Designing a minibinder against a universal stress protein

The target was a universal stress protein from Haloarculaceae, or possibly one domain of it.

Target sequence: MTDALESETMYHVVMGVAPEDDTLGEKLEAVLDLPGEVRVSVVHVTDDPDDIESVPSVARALDTLGTAGVDARAVTRPGDPPRAVLDVATEEDADCICVGARRRTPAGKRGLRPGAQRIVVTADQPVLVVGDLPENETPRS

Starting binder sequence: MSEDDLEVSAEVLREPDGTFIFAVVRDLRTGERWYLFVFLPKDGSAPELSAARPYKGNRYLFRKDDPEFRRRAAELYERLKRRLLALR

Co-folded model of the target and the binder:
């Protein structure tokens, strides 16, 4: 039994979630695999904050986290996604930022999106990057 | 320590305000592997750096808040600088 009936000593993760978020499942798995108790702010950039929970990716994130017993909230911001994620993390004094690293393109081209790279080089908090980063080409032993 | 002891593969993303470089770095002497993100501003100001080690599966933890990670990012950048700047 925890002593913290009114205390929130949980690890706080800010997770950016795009409307078409092909790394969402992997980000959710990574956060759920973190040790200890975790709470999540699901950040979505939109000019229409009244409908954020109807956005399918946000709804899926909240449902998945809630079903797993993780405290999760939706947070909206206007403007630029990487800046919004960074701002929320600072304003909420988050312990960590979680971002997806890679999206598939119609041509199958690999590459990190500029938003994710900007978060990684800019953030003052730890950044948990989830997705297929390029591996070196060195064979096993 | 020779610069030739580092195996590097890199991806470049060019943006209006500068160039992003993502480098996978392996120290051939120790087997140590690092992931290094670099942003080179177009105006020539100081680069922004962040490094990580492999964490778990497809997950990578970048800790610019940790002095050891900052020192390592800077060290890797200085050792690779000529090769990375050539990719701009």
């Amino acid at each position: 039994m925890t002593d913290a009936l009114e205390s929130e000593t949980m690890y706080h993760v800010v997770m950016g979630v795009a409307p078409e978020d092909d790394t969402l499942g992997e980000k959710l798995e990574a956060v759920l695999d973190l040790p200890g108790e975790v709470r999540v702010s699901v950040v979505h950039v939109t000019d229409d904050p009244d409908d954020i929970e109807s956005v399918p990716s946000v709804a899926r994130a909240l449902d998945t986290l809630g079903t797993a017993g993780v405290d999760a909230r939706a947070v909206t911001r206007p403007g630029d996604p990487p800046r919004a994620v960074l701002d929320v993390a600072t304003e909420e004094d988050a312990d960590c930022i979680c971002v997806g690293a890679r999206r598939r393109t119609p041509a199958g081209k690999r590459g990190l999106r500029p938003g994710a790279q900007r978060i990684v080089v800019t953030a003052d908090q730890p950044v948990l990057v989830v997705g297929d980063l390029p591996e070196n080409e060195t064979p096993r032993s | 320590m020779s610069e030739d002891d580092l195996e590097v593969s890199a991806e470049v993303l060019r943006e209006p305000d500068g160039t992003f470089i993502f480098a996978v770095v392996r120290d051939l002497r120790t087997g140590e592997r690092w992931y290094l993100f670099v942003f080179l501003p177009k105006d020539g100001s100081a680069p922004e750096l962040s490094a990580a080690r492999p964490y778990k599966g497809n997950r990578y933890l970048f800790r610019k808040d940790d002095p050891e990670f900052r020192r390592r990012a800077a060290e890797l950048y200085e050792r690779l600088k000529r090769r990375l700047l050539a990719l701009r």

No experiment stands behind the structures or binding outcomes described here; all are computed predictions.

The first design changed the starting binder by V24E, which was predicted to diminish binding. V24, on the binder's second strand, had rested against target P134 and N136, whereas the glutamate only grazed P134. A compact, nonpolar side chain probably suited the proline ring better than a flexible, charged one. The starting binder remained the parent, the best design so far.

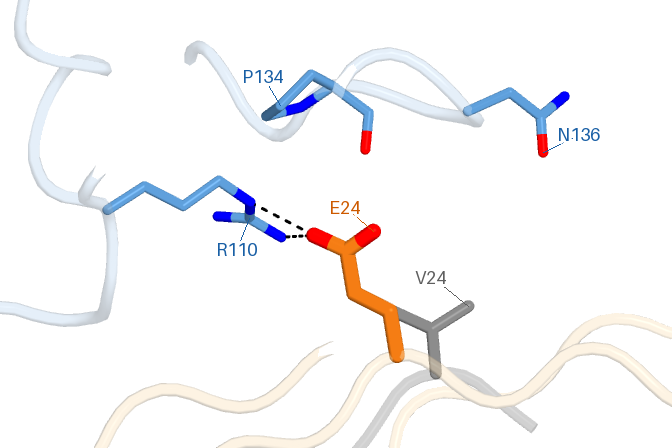
Binder change V24E beside target R110, P134 and N136, with the old side chain gray, the new one orange and target residues blue. Each close-up shows one of several predicted models, with close polar atoms joined by dashes; only those that persist from model to model count as bonds in the text.

Y35M and F62Y, on the third and fifth strands, were together predicted to impair binding severely. M35 still met target L133, and Y62 kept both its packing on target V120 and V129 and its backbone hydrogen bonding to V127. However, the binder shifted, losing the contact of its F37 with target L112 and the salt bridge from its R33 to target E135. A hydroxyl may have been unwelcome among the valines, but the loss of the ring at 35 could also have mattered.

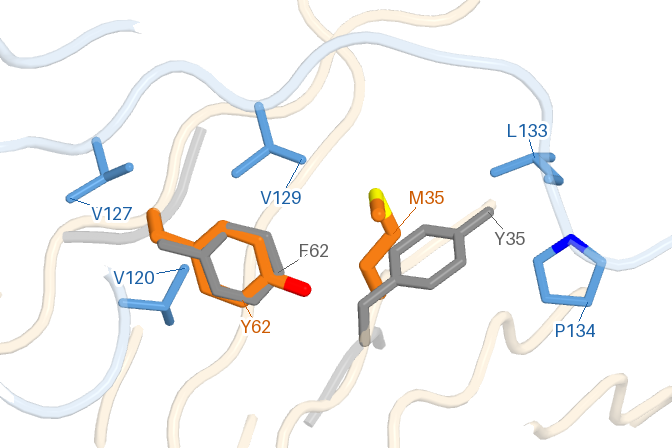
Binder changes F62Y and Y35M with target V120, V127, V129, L133 and P134.

F39V, on the third strand, was inferior to the parent by the score. The valine still touched target V121, as the phenylalanine had, but binder F20 came away from target Q117 and binder S50 from target V120. The large ring may have helped seat the binder's sheet against this target helix.

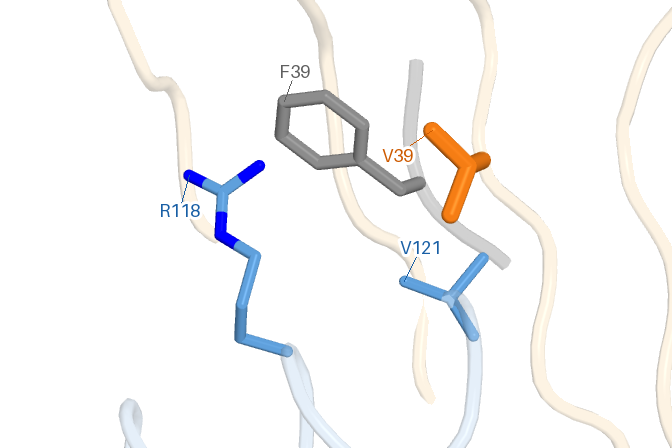
Binder change F39V with target R118 and V121.

The pair F22W and Y60W was predicted to diminish binding. On the second strand, W22 exchanged target L133 and P134 for L112. On the fifth, W60 kept its backbone pairing with target V129 and its contact with L133, but no longer packed against V129. Nearby, binder N58 lost its hydrogen bonds to target E26 and G131. Either of the bulkier rings could have disturbed the fit, and neither was kept.

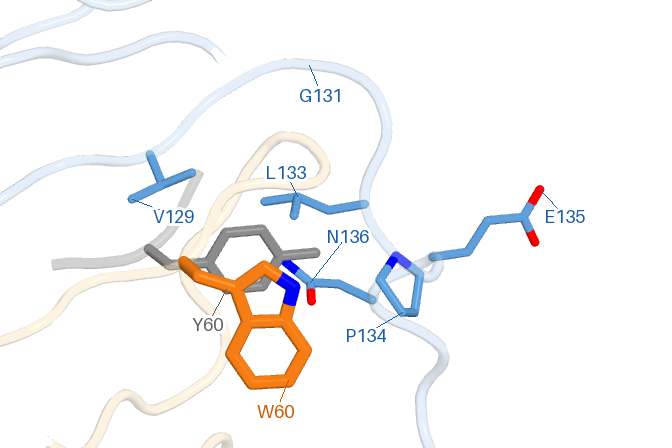
Binder change Y60W with target V129, G131, L133, P134, E135 and N136.

E48R with K64R was predicted to boost binding. E48, on the fourth strand, had simply leaned on target V121, while R48 hydrogen-bonded to the V121 backbone and to T122, despite lying near the like charge of target R118. In a binder loop, K64 had bonded to the V121 backbone alone; R64 reached the backbone of T122 and A123 too, and packed against V121. The end of a helix exposes carbonyl oxygens, which arginine's broad, hydrogen-donating tip is well suited to bind. That probably explained the gain, although the two changes could not be credited separately. This design became the parent.

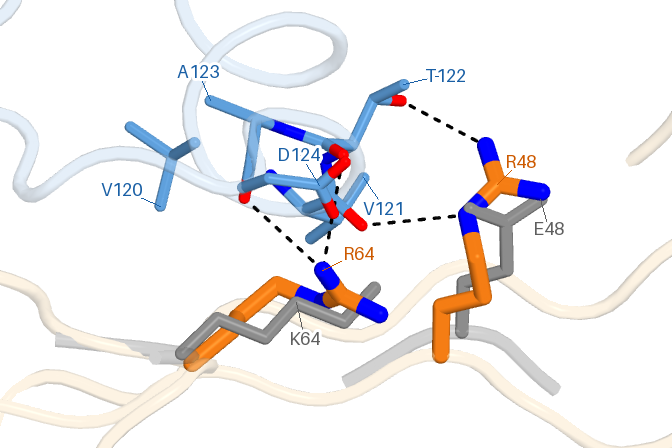
Binder changes K64R and E48R with target V120, V121, T122, A123 and D124.

Combining E7M with Y60W gave a design inferior by the score. In the new parent, E7 on the first strand had touched target N136 and made a hydrogen bond to it involving the backbone; methionine lay against target P139 instead. W60 again kept its backbone pairing with target V129 but lost its packing there. The repetition cast suspicion on the tryptophan, though the lost N136 bond may have contributed.

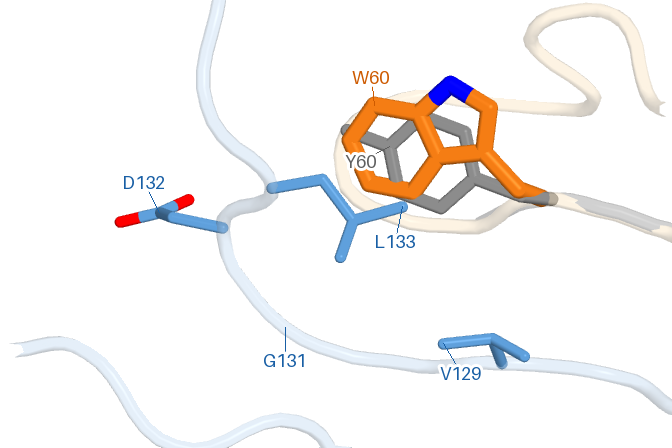
Binder change Y60W with target V129, G131, D132 and L133.

F37R and L61A together were predicted to impair binding greatly. In the parent, F37 on the third strand had lain against target L112, Q117 and V120, and L61 on the fifth against target L128. The variant could not be placed reliably on the target, so its contacts were unknown. Putting a charge into a largely nonpolar patch and trimming away a leucine were both plausible causes.

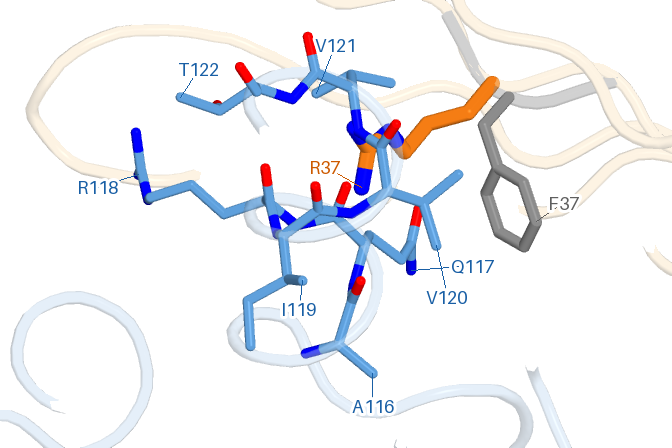
Binder change F37R, laid onto the parent's pose, with target A116 through T122.

The design carrying V24A and F62D was far inferior by the score. V24 had by now been contacting target P134, E135 and N136, but alanine held no stable contact. D62 preserved the backbone pairing with target V127 and packed on that residue, yet gave up V120 and V129. The binder shifted, losing its L13 contact with target P114 and its D17 salt bridge to target R118. Aspartate was probably a poor substitute for a ring among valines, with the shortened residue 24 perhaps adding to the cost.

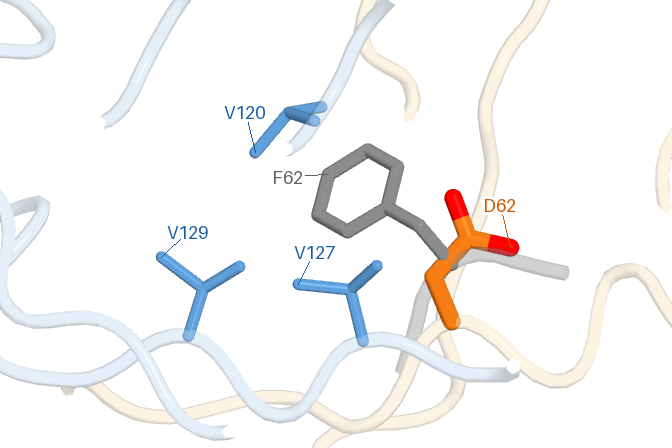
Binder change F62D with target V120, V127 and V129.

Making F20W and R59Q together was predicted to diminish binding. W20, on the second strand, retained target Q117 and R118 and added V121, while binder F39 lost V121 and binder D17 lost its bridge to R118. On the fifth strand, Q59 still touched target A30 but could not replace arginine's salt bridge to target D33, which binder K56 took up instead. Crowding by the tryptophan or the missing charge at 59 could each have been responsible.

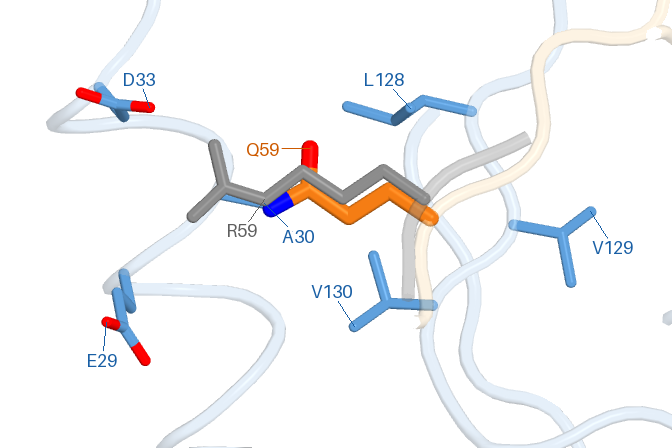
Binder change R59Q with target E29, A30, D33, L128, V129 and V130.

F20L left predicted binding essentially unchanged. Like phenylalanine, leucine lay against target Q117 and R118, and it also reached P114. The position seemed not to need an aromatic ring to cover the nonpolar stems of these side chains. With no clear gain, the parent kept F20.

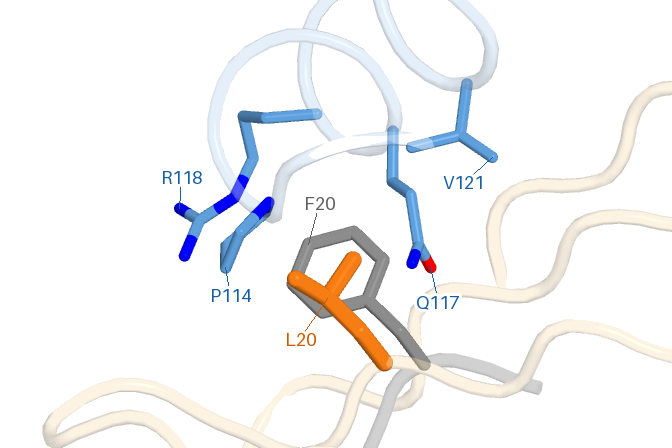
Binder change F20L with target P114, Q117, R118 and V121.

The loop change K56G was predicted to improve binding. Neither the parent's lysine nor the glycine made lasting contact with the target, so direct contacts did not explain the result. Elsewhere, binder F22 gained target L112 and binder F62 gained target L133. Glycine allows backbone angles that other residues resist, and it may have eased the loop leading into the fifth strand. This design became the parent, with R48 and R64 carried along.

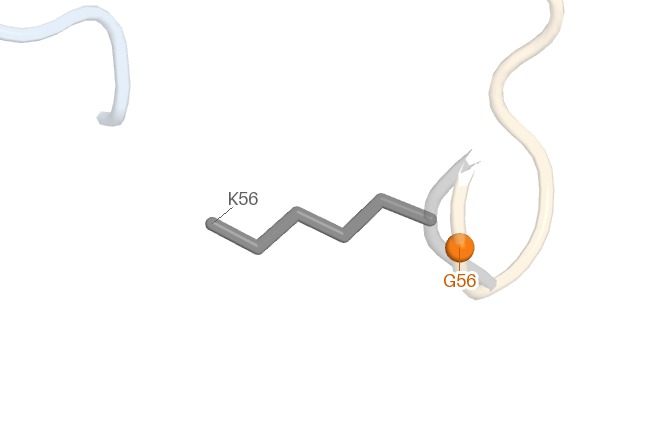
Binder change K56G, with no target residue near enough to be drawn.

Y60H was inferior by the score. Histidine maintained the backbone pairing with target V129 and the contact with L133 but, like tryptophan, failed to pack against V129. Because this change stood alone, it showed that the side chain mattered even with the strand pairing intact. Tyrosine apparently had the shape to cover both nonpolar residues at once.

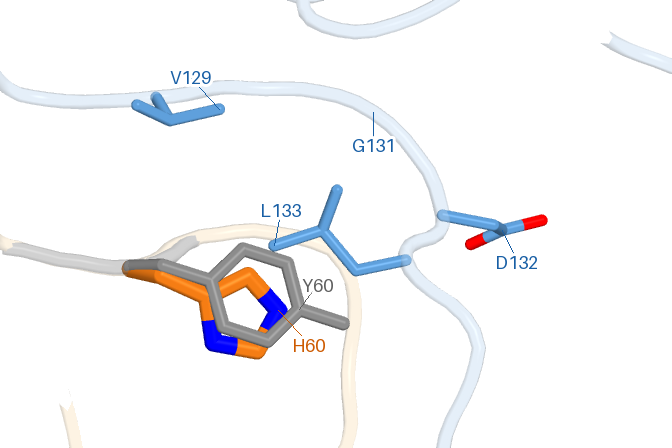
Binder change Y60H with target V129, G131, D132 and L133.

V38Y with Y60G was predicted to impair binding. Residue 38, on the third strand, only brushed target V121 as either valine or tyrosine. G60 retained the backbone pairing but had no side chain to lay on target V129 or L133, and binder N58 lost its hydrogen bond to target E26. The missing ring was the likelier cause, although an effect of Y38 on the binder's own fold could not be excluded.

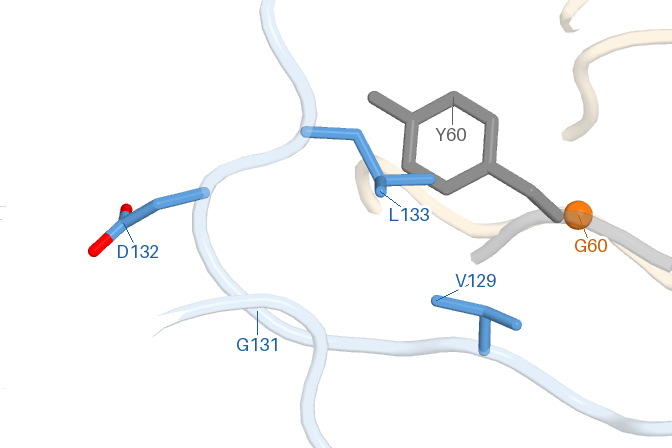
Binder change Y60G with target V129, G131, D132 and L133.

Predicted binding was diminished by F39I. Isoleucine kept target V121 and added R118, but binder R48 lost its hydrogen bonds to target V121 and T122, and binder F22 left target L112. As with valine, a branched side chain preserved the local contact while others rearranged, suggesting that the phenylalanine helped position its neighbors.

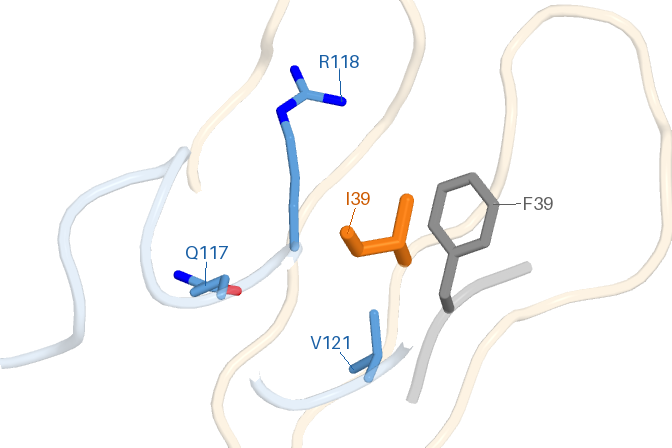
Binder change F39I with target Q117, R118 and V121.

R33Q and R64Q jointly produced a design inferior by the score. On the third strand, R33 had been only loosely associated with target E135 and N136 in this parent, and Q33 was similarly marginal. Q64, however, merely skimmed the end of the target helix, giving up arginine's hydrogen bonds to the V121, T122 and A123 backbone. The shorter, neutral side chain at 64 probably accounted for most of the loss, though it was not tested alone.

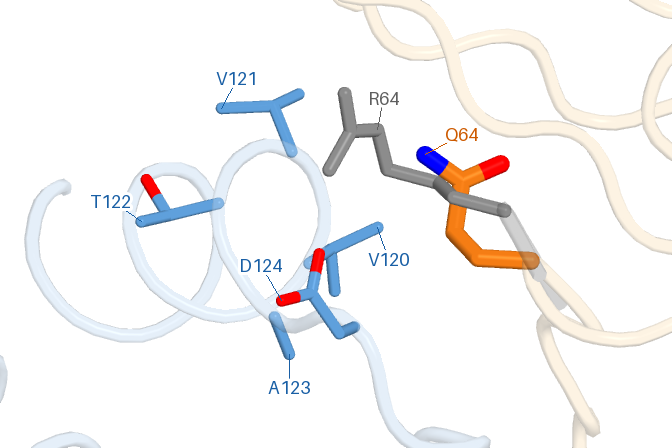
Binder change R64Q with target V120, V121, T122, A123 and D124.

E15I paired with R59A was predicted to diminish binding sharply. E15, on the first strand, had only grazed target R118, and isoleucine found no stable partner. A59 gave up arginine's packing on target A30 and D33 along with the D33 salt bridge, and binder D17 again lost its bridge to target R118. Removing the long, charged side chain at 59 seemed the larger injury, but a share for E15I remained possible.

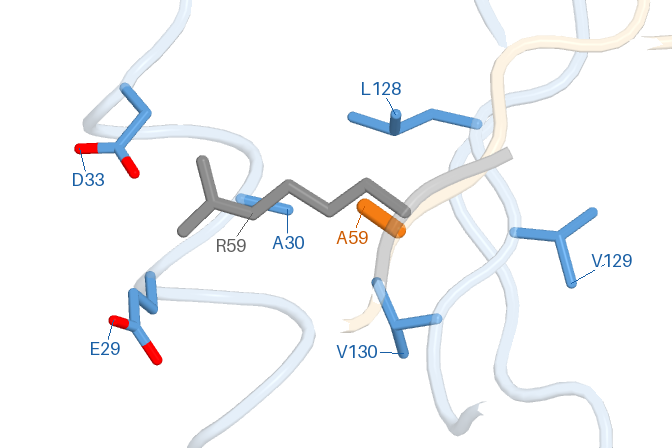
Binder change R59A with target E29, A30, D33, L128, V129 and V130.

The best design overall carried E48R, K56G and K64R, and was predicted to bind better than the starting binder, with a confidently modelled interface.

Final binder sequence: MSEDDLEVSAEVLREPDGTFIFAVVRDLRTGERWYLFVFLPKDGSAPRLSAARPYGGNRYLFRRDDPEFRRRAAELYERLKRRLLALR

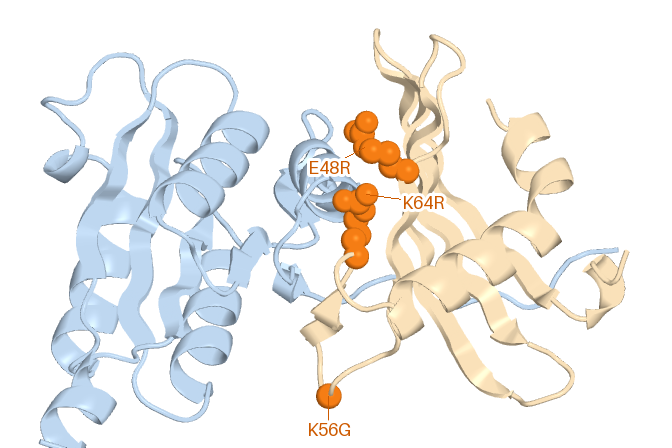
The final complex, with the target pale blue, the binder pale orange and side chains that differ from the start as orange spheres.

For this target, the predictions favored a binder that paired its backbone with target V127, V129 and G131, through positions 62, 60 and 58, and covered the adjoining nonpolar surface with well-fitted side chains. These were tyrosine at 60 for target V129 and L133, phenylalanine at 39 for target V121, and valine at 24 for the target's P134 to N136 loop. Phenylalanines at 22, 37 and 62, tyrosine at 35 and leucine at 61 also appeared worth keeping, though they were only replaced alongside other changes. Position 20 accepted phenylalanine or leucine.

Around that core, the predictions favored arginines at 48 and 64 for the helix end at target V121 to A123, arginine at 59 for target D33, and glycine in the loop at 56. They argued against charges at 24, 37 and 62, against enlarging 22 or 60 to tryptophan, and against shrinking the side chains at 39, 59, 60 or 64.